The target is the flagellar biosynthesis protein FlhG, with this sequence: MKTNIPRIVAVSSGKGGVGKTNFVVNIALVFRSMQKRVLLMDADIGLSNIDIMFGVAPKYNIKHLLSGEKSIKDIIVKTSEGIDIIPASSGIRELTQLSYGQKMKIIEELENIDKNYDIFLIDTGAGISDNVTFFCSAAHDTIVIVTPEPTSIADAYALIKVLYKEYGEQNFRIVVNSVRNHKEAKETFKKLSMVTERFLGISIDWLGELPYDEKIKEAVISQKPYITLYPTSEFSKKLAEIAKQFLKIEVDLLKGGMQFFLKKALNK

The starting binder is a nanobody, numbered sequentially rather than by an antibody scheme: QLQLVESGGGLVQAGGSMRLSCAASGSIRGDIMGWHRQAPGKQRELVAAIIDDLTIYDDSVKGRFTISRDNTKNTVYLQMNSLKVEDTAVYYCARTTTGNSYRTYWGQGTQVTVSS

Computed backbone of the complex, before any changes:
């Protein structure tokens, strides 16, 4: 029997190539080092790299769950780092658009998990899709990854607009990734904040910034999370600051969670 | 003092192109400049906005319209290509100042009519 409701966090971006998956993998490990029980769901269905970054080869994935072949218990992969993972299927394009029945199957199986988690991280796909908005709308928080590139900012705005206008989401936590310095990070956030305030009438929250670091590619090649290889780097220190700031934010857990998620899916 | 003058509207056939201009009476550097439109019986809606190098477009005009600016002339442009009858509206230039308070100033509007 579950004794507590995990904090459900969706991590999204307006466009691909902004470092979202690297962020998710590494912040999960930071939370674990803070003694949080972490479940990480790879919801970038069809084009995922989370299993590669942890250096695991799952036998089963969400495809097998959706087919009824395996239960959620059968597909969860435990990593040596202490993170539990729900892996996606790689290279299967037909799973990029989940049917209502498939969404309901995912919810039902997630509610049957008998292990308590403190944090449930969902690595969504990039951009704006039915799957992305489905996972973001049920989360307690949405973390939006953005870079200083103008197209990244514009696409982040478009994502926030859809989530706010169509799903009523108001809790947006911004991480500015791949920055040269603090000034660039703050300018990026300011531009996004100005357009969201002017055209949507909402405030977005600064969560933090992460520097550009060429060693991230080395971590992927090594099939190990970046923070495991470079725990004292500036990137890793900034990531720990983001995790600490995130945990200070109080959220209404009754609005998110598996039951709220189910109700929103049924009423849509 | 803070005046915005639109020009370039008129009648055009569907599939055609048109360029709107908005001349500001002072520096537009650092402000949010934008184009909004209001069709008969509808609310005024954002078409496109620009701040520095960031551009934002309504989904209905993405790929067809381009907003740009010339800070030396204090002028904002809207290039409208592949026009549709649904683009028929009064187009308003908007300037939102960003200093201590956010205030929005509107132009008088220019009519764009797209005929079939």
């Amino acid at each position: 029997m579950k004794t507590n409701i995990p904090r459900i966090v969706a991590v999204s971006s307006g466009k691909g190539g902004v470092g979202k998956t690297n962020f998710v993998v590494n912040i999960a490990l930071v939370f674990r080092s803070m003694q949080k029980r972490v479940l990480l769901m790879d919801a970038d269905i069809g084009l995922s790299n989370i299993d590669i970054m942890f250096g695991v080869a799952p036998k089963y994935n969400i495809k097998h769950l959706l087919s009824g072949e395996k239960s959620i218990k059968d597909i969860i992969v435990k990593t040596s780092e202490g993170i539990d993972i729900i892996p996606a299927s790689s290279g299967i394009r037909e799973l990029t658009q989940l049917s209502y029945g498939q969404k309901m199957k995912i919810i039902e199986e997630l509610e049957n998990i008998d292990k308590n988690y403190d944090i449930f991280l969902i690595d969504t796909g990039a951009g704006i899709s039915d799957n992305v908005t489905f996972f973001c709308s049920a989360a307690h928080d949405t973390i939006v990854i953005v870079t200083p590139e103008p197209t990244s900012i514009a696409d982040a705005y478009a994502l926030i607009k859809v989530l706010y206008k169509e799903y009523g989401e108001q809790n947006f936590r911004i991480v500015v990734n791949s920055v040269r310095n603090h000034k660039e990070a703050k300018e990026t956030f300011k531009k996004l904040s100005m357009v969201t305030e002017r055209f949507l009438g909402i405030s977005i929250d600064w969560l933090g910034e992460l520097p550009y670091d060429e060693k991230i590619k080395e971590a992927v090649i090594s099939q190990k999370p970046y923070i495991t290889l470079y725990p004292t780097s500036e990137f890793s220190k900034k990531l720990a600051e983001i995790a600490k700031q995130f945990l200070k934010i109080e959220v209404d857990l009754l609005k998110g969670g598996m039951q709220f998620f189910l109700k929103k899916a049924l009423n849509k | 003092q803070l005046q915005l003058v639109e020009s370039g509207g008129g009648l055009v056939q569907a599939g055609g192109s048109m360029r709107l201009s908005c001349a500001a009476s002072g520096s537009i550097r650092g402000d949010i400049m934008g184009w909004h439109r209001q069709a008969p019986g509808k609310q005024r809606e954002l078409v496109a906005a620009i701040i520095d190098d960031l551009t934002i477009y309504d989904d209905s005009v993405k790929g067809r319209f381009t907003i740009s600016r010339d800070n030396t002339k204090n002028t904002v442009y809207l290039q409208m290509n592949s026009l549709k009858v649904e683009d028929t509206a009064v187009y308003y230039c908007a300037r939102t100042t960003t200093g201590n308070s956010y205030r929005t100033y509107w132009g008088q509007g220019t009519q764009v009519t797209v005929s079939s």

However plausible they seem, all structures and binding effects here are computed predictions, not measurements.

What does D52T do in the binder's CDR2? It is predicted to weaken binding greatly, so the starting design remains the parent, the best design so far. D52 rests against target K191, where its negative charge may suit the lysine. The variant cannot be placed reliably on the target, so there are no new contacts to compare.

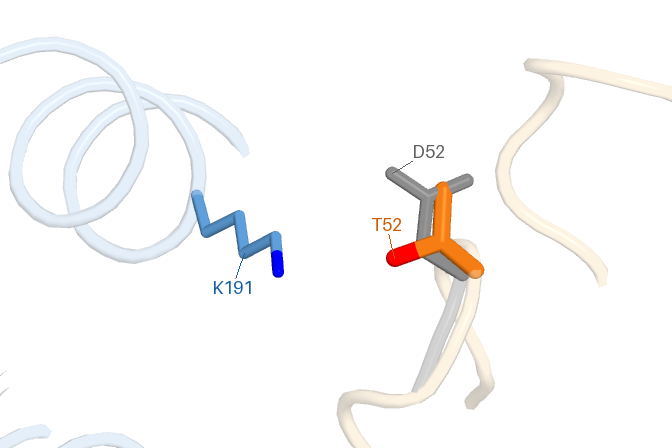
D52T is shown near target K191, with the old side chain gray, the new one orange and the target blue. The close-ups each come from a single predicted structure, whose polar contacts are dashed; the text goes by what most predictions agree on, which may be fewer bonds.

How does Y102R, in CDR3, fare? Predicted affinity increases, and this variant becomes the parent. The tyrosine lies against target M194, whereas the arginine forms a salt bridge with target E197. That charge pairing may outweigh the accompanying loss of a hydrogen bond from binder T104 to target R198.

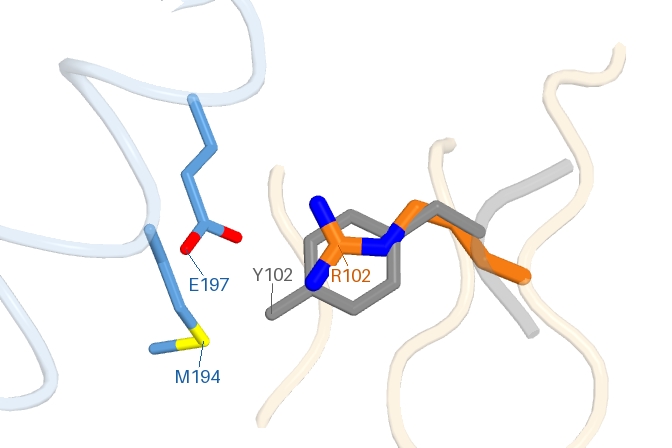
Y102R is shown with target M194 and E197.

What follows from R29I in CDR1? Predicted affinity is about the same, and the parent keeps R29. Neither side chain makes a lasting contact with the target, which probably explains why trading a charge for a hydrophobic group matters so little.

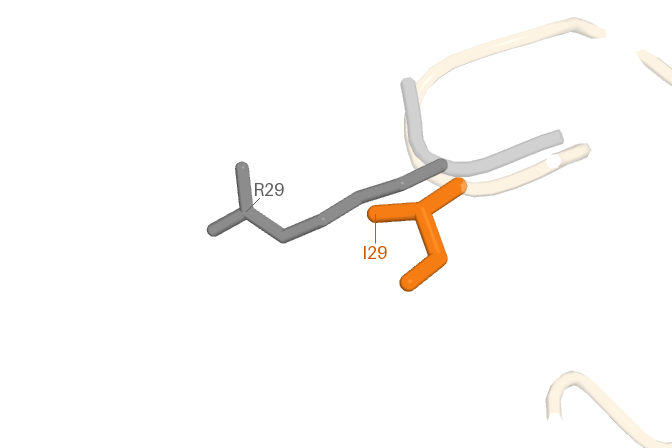
R29I is shown with no target residue close enough to draw.

Does I51L, in CDR2, change anything? The variant is predicted to bind better, and the edit is carried forward alongside Y102R. Isoleucine contacts target M194, while leucine reaches both M194 and K191. The two are the same size, so moving the branch farther from the backbone seems to improve the fit against methionine and the nonpolar stem of lysine.

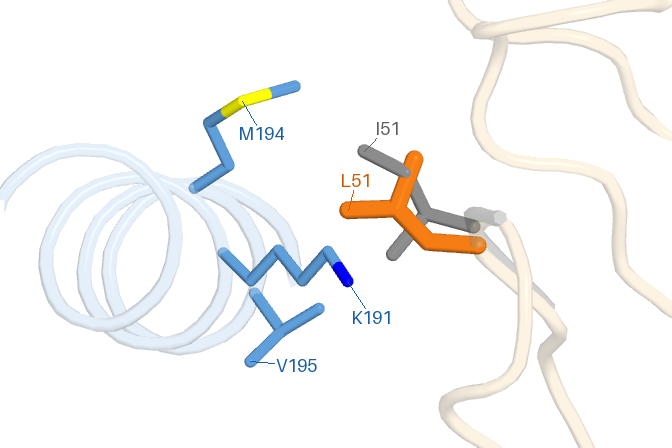
I51L is shown with target K191, M194 and V195.

What happens when R102Y puts tyrosine back in CDR3? Predicted affinity is much lower, so arginine stays. In this parent R102 only grazes target M194, E197 and R198; tyrosine grazes the first two, and binder I56 loses its contact with target V195. Losing a positive charge near E197 may contribute, though such light contacts do not fully explain so large an effect.

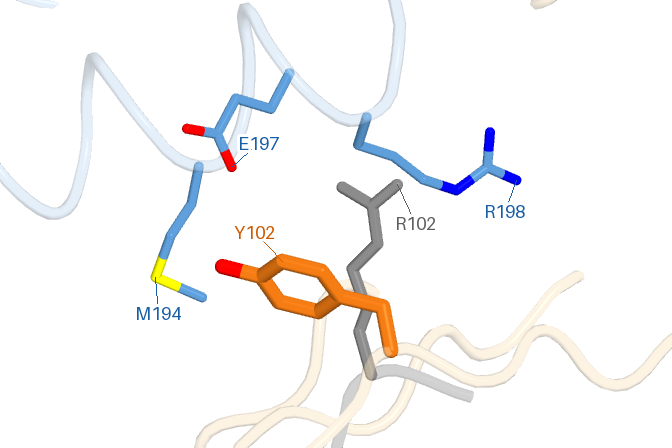
R102Y is shown with target M194, E197 and R198.

How does the binder respond to D53Y in CDR2? It is predicted to bind far worse, and the edit is dropped. Both residues sit against target P150, but only aspartate forms a salt bridge with target K191. The ring apparently cannot compensate for the missing charge pair.

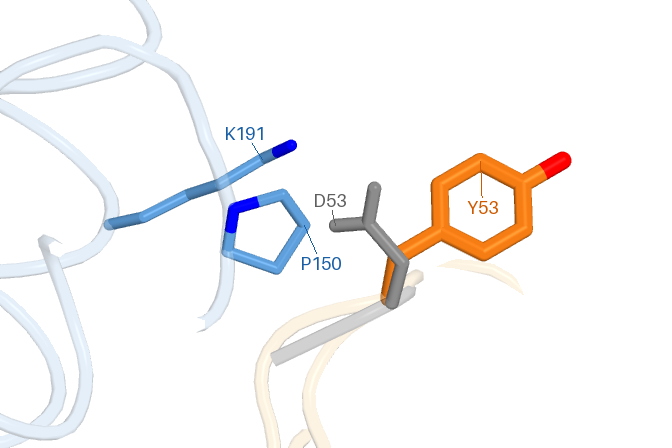
D53Y is shown with target P150 and K191.

What is the effect of R102N in CDR3? Predicted affinity decreases, and the parent stands. Arginine's light contacts with target M194, E197 and R198 give way to no persistent contact at all. As with tyrosine, the result suggests that a neutral residue serves less well than a long, positive one near E197.

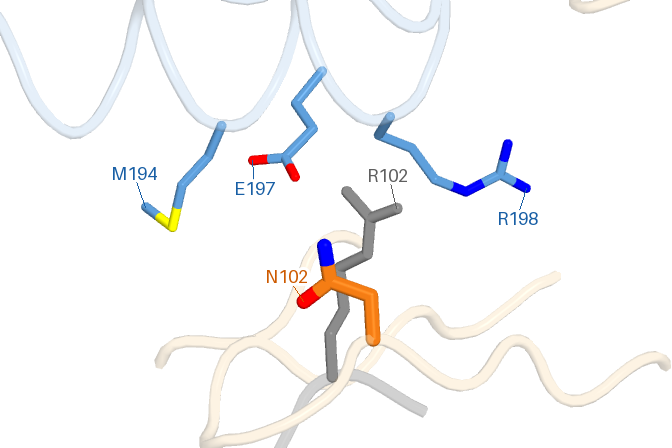
R102N is shown with target M194, E197 and R198.

What does I32F do in CDR1? It is predicted to weaken binding and is not kept. Isoleucine nestles against target M194, R198 and F199, and phenylalanine exchanges F199 for V195. Binder L54 loses target V195 and binder T96 stops packing against target R198, although binder D52 gains a salt bridge with target K191. The larger ring may be unsettling its neighbours.

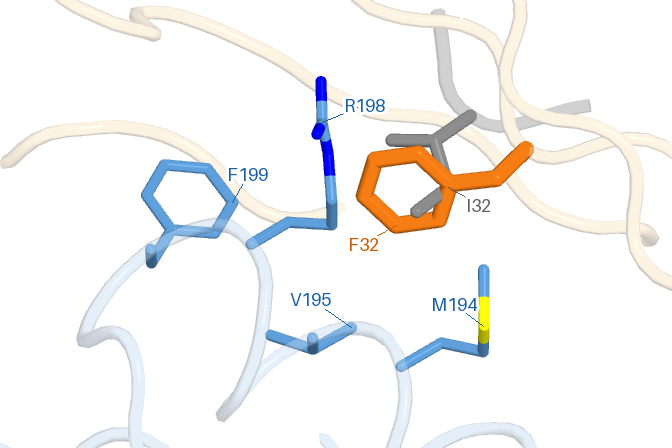
I32F is shown with target M194, V195, R198 and F199.

And I32N, at the same position? Predicted affinity decreases sharply, leaving the parent unchanged. No dependable bound structure emerges for this variant. A polar amide is plausibly a poor match for the surface isoleucine covers, formed by target M194, F199 and the stem of R198.

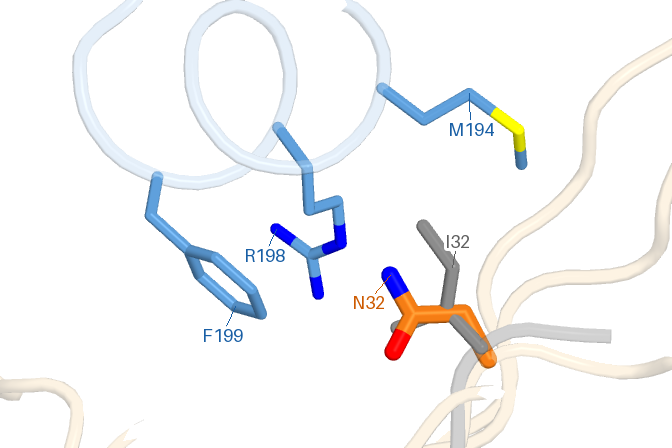
I32N is shown with target M194, R198 and F199.

Where does D53V, in CDR2, leave the design? Its predicted affinity is far lower, so D53 is retained. Valine keeps the contact with target P150 and adds T151, but gives up the salt bridge to K191. Binder D52 switches from packing against that lysine to a salt bridge with it, which apparently cannot replace the one from position 53.

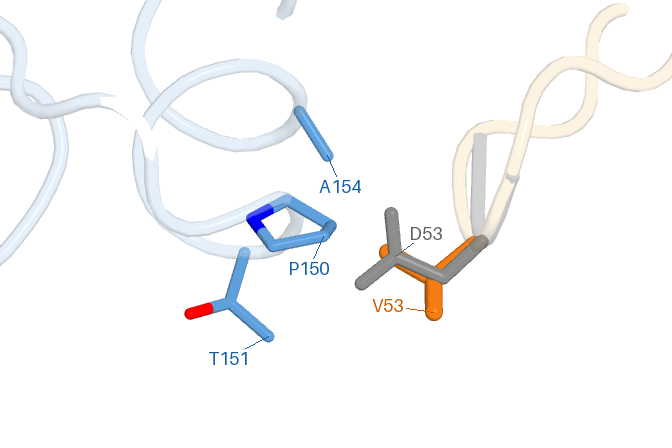
D53V is shown with target P150, T151 and A154, the old binder laid onto the new pose.

How does I56L, in CDR2, compare with the parent? It is predicted to bind worse, and isoleucine stays. Leucine keeps the contacts with target Y157 and V195 and adds A154 and F199, so the contacts alone do not explain the result. Touching more residues need not mean fitting better.

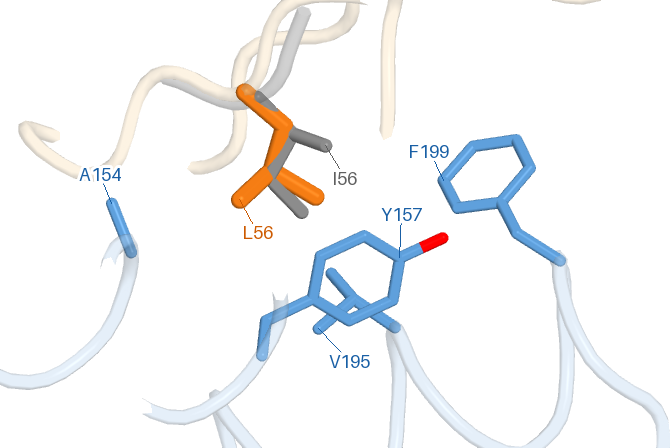
I56L is shown with target A154, Y157, V195 and F199.

What comes of D58Q in CDR2? The edit is predicted to weaken binding substantially and is set aside. D58 forms a salt bridge with target K161 in the starting design but only brushes it in the parent, and glutamine holds no regular contact. Attraction between the charges may matter even without close contact.

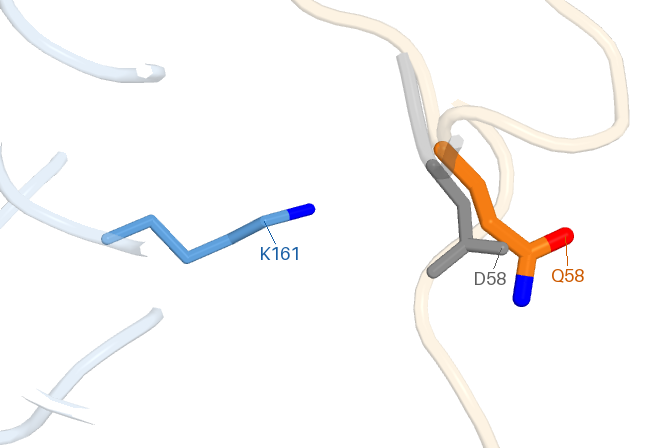
D58Q is shown with target K161.

What about I32L in CDR1? It is predicted to strengthen binding, and the variant becomes the parent. Leucine meets the same target residues as isoleucine, M194, R198 and F199, so no new partner accounts for the gain. Its shape may simply fit better, without phenylalanine's bulk or asparagine's polarity.

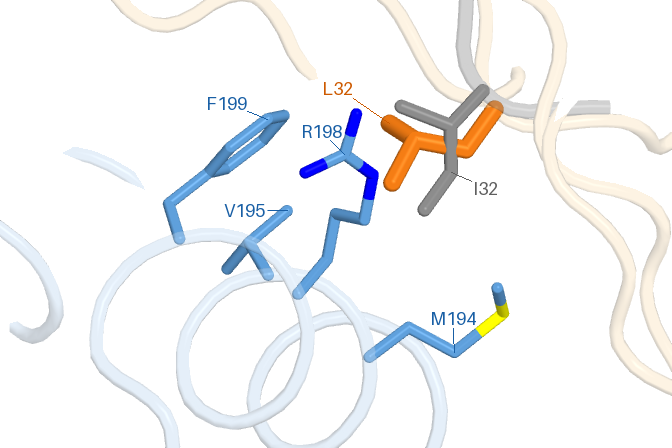
I32L is shown with target M194, V195, R198 and F199.

Does T55I, in CDR2, make a difference? Predicted affinity is essentially unchanged, and T55 stays. Either residue only skims target A154, so the added hydrophobic surface probably has little to cover. Binder T104 regains its hydrogen bond to target R198, without evident benefit.

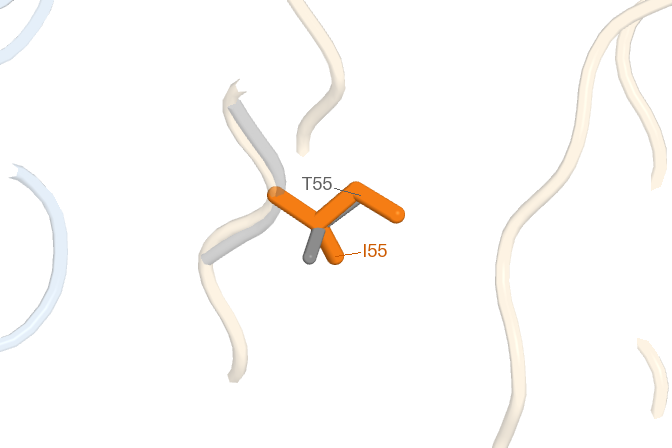
T55I is shown with no target residue near enough to draw.

How does T98G, in CDR3, turn out? The variant is predicted to bind about as well as the parent and is not adopted. Threonine's packing against target M194 gives way to a backbone hydrogen bond with target K190. Binder L32 also reaches target V195, and binder T104 hydrogen-bonds to target R198, so gains and losses may cancel.

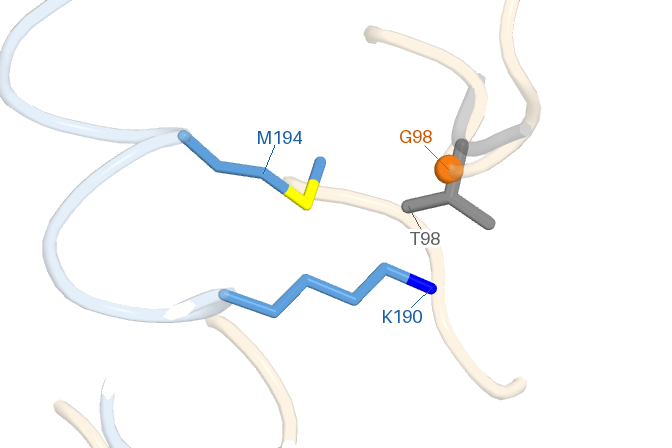
T98G is shown with target K190 and M194.

What does T104D do in CDR3? It leaves predicted affinity about level, and the parent keeps threonine. T104 scarcely reaches target R198, whereas aspartate lies against it and forms a salt bridge. The cost of stripping water from both charges may offset their attraction.

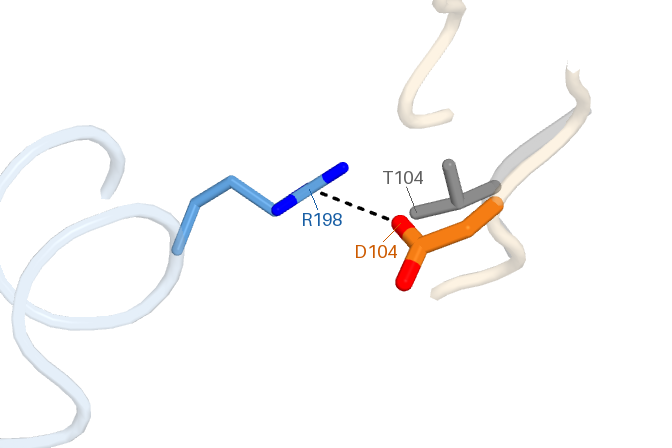
T104D is shown with target R198.

What results from L32Y in CDR1? The variant is predicted to bind much worse, so leucine remains. Tyrosine keeps target M194 and R198 but loses F199, as phenylalanine does. Elsewhere, binder L46 gains contact with target R198, and binder D52 and D59 form salt bridges with target K191 and K161, respectively. These additions apparently do not make up for an ill-fitting ring.

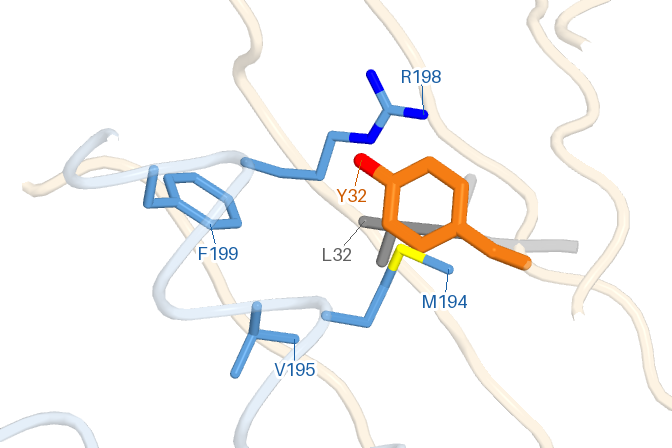
L32Y is shown with target M194, V195, R198 and F199.

The best design overall carries I32L, I51L and Y102R. Its interface is modelled with confidence, and its predicted affinity is far higher than that of the start. Its sequence is: QLQLVESGGGLVQAGGSMRLSCAASGSIRGDLMGWHRQAPGKQRELVAAILDDLTIYDDSVKGRFTISRDNTKNTVYLQMNSLKVEDTAVYYCARTTTGNSRRTYWGQGTQVTVSS

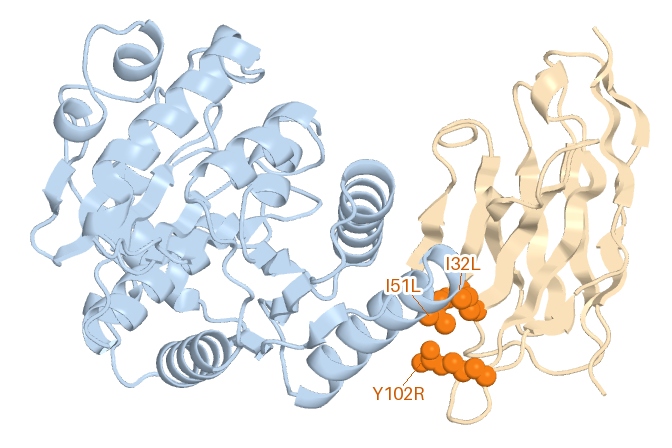
The final complex shows the target in pale blue and the binder in pale orange, with I32L, I51L and Y102R as orange spheres.

The predictions favor a binder that covers the target's helical patch around M194, V195 and F199 with aliphatic side chains. Of the residues tried, leucine does best at binder positions 32 and 51, and isoleucine at 56, beside target Y157. Binder L46, A49 and L54 add nonpolar packing and T96 hydrogen-bonds to target R198, though no variant tests them.

Around this core, the predictions favor complementary charges: aspartates at binder 52 and 53 near target K191, aspartate at 58 near target K161, and arginine at 102 near target E197. They argue against neutralizing these positions or placing an aromatic ring or a small polar amide at 32. The edits tried at binder 29, 55, 98 and 104 make little difference, and an extra contact, even a salt bridge, does not by itself promise higher predicted affinity.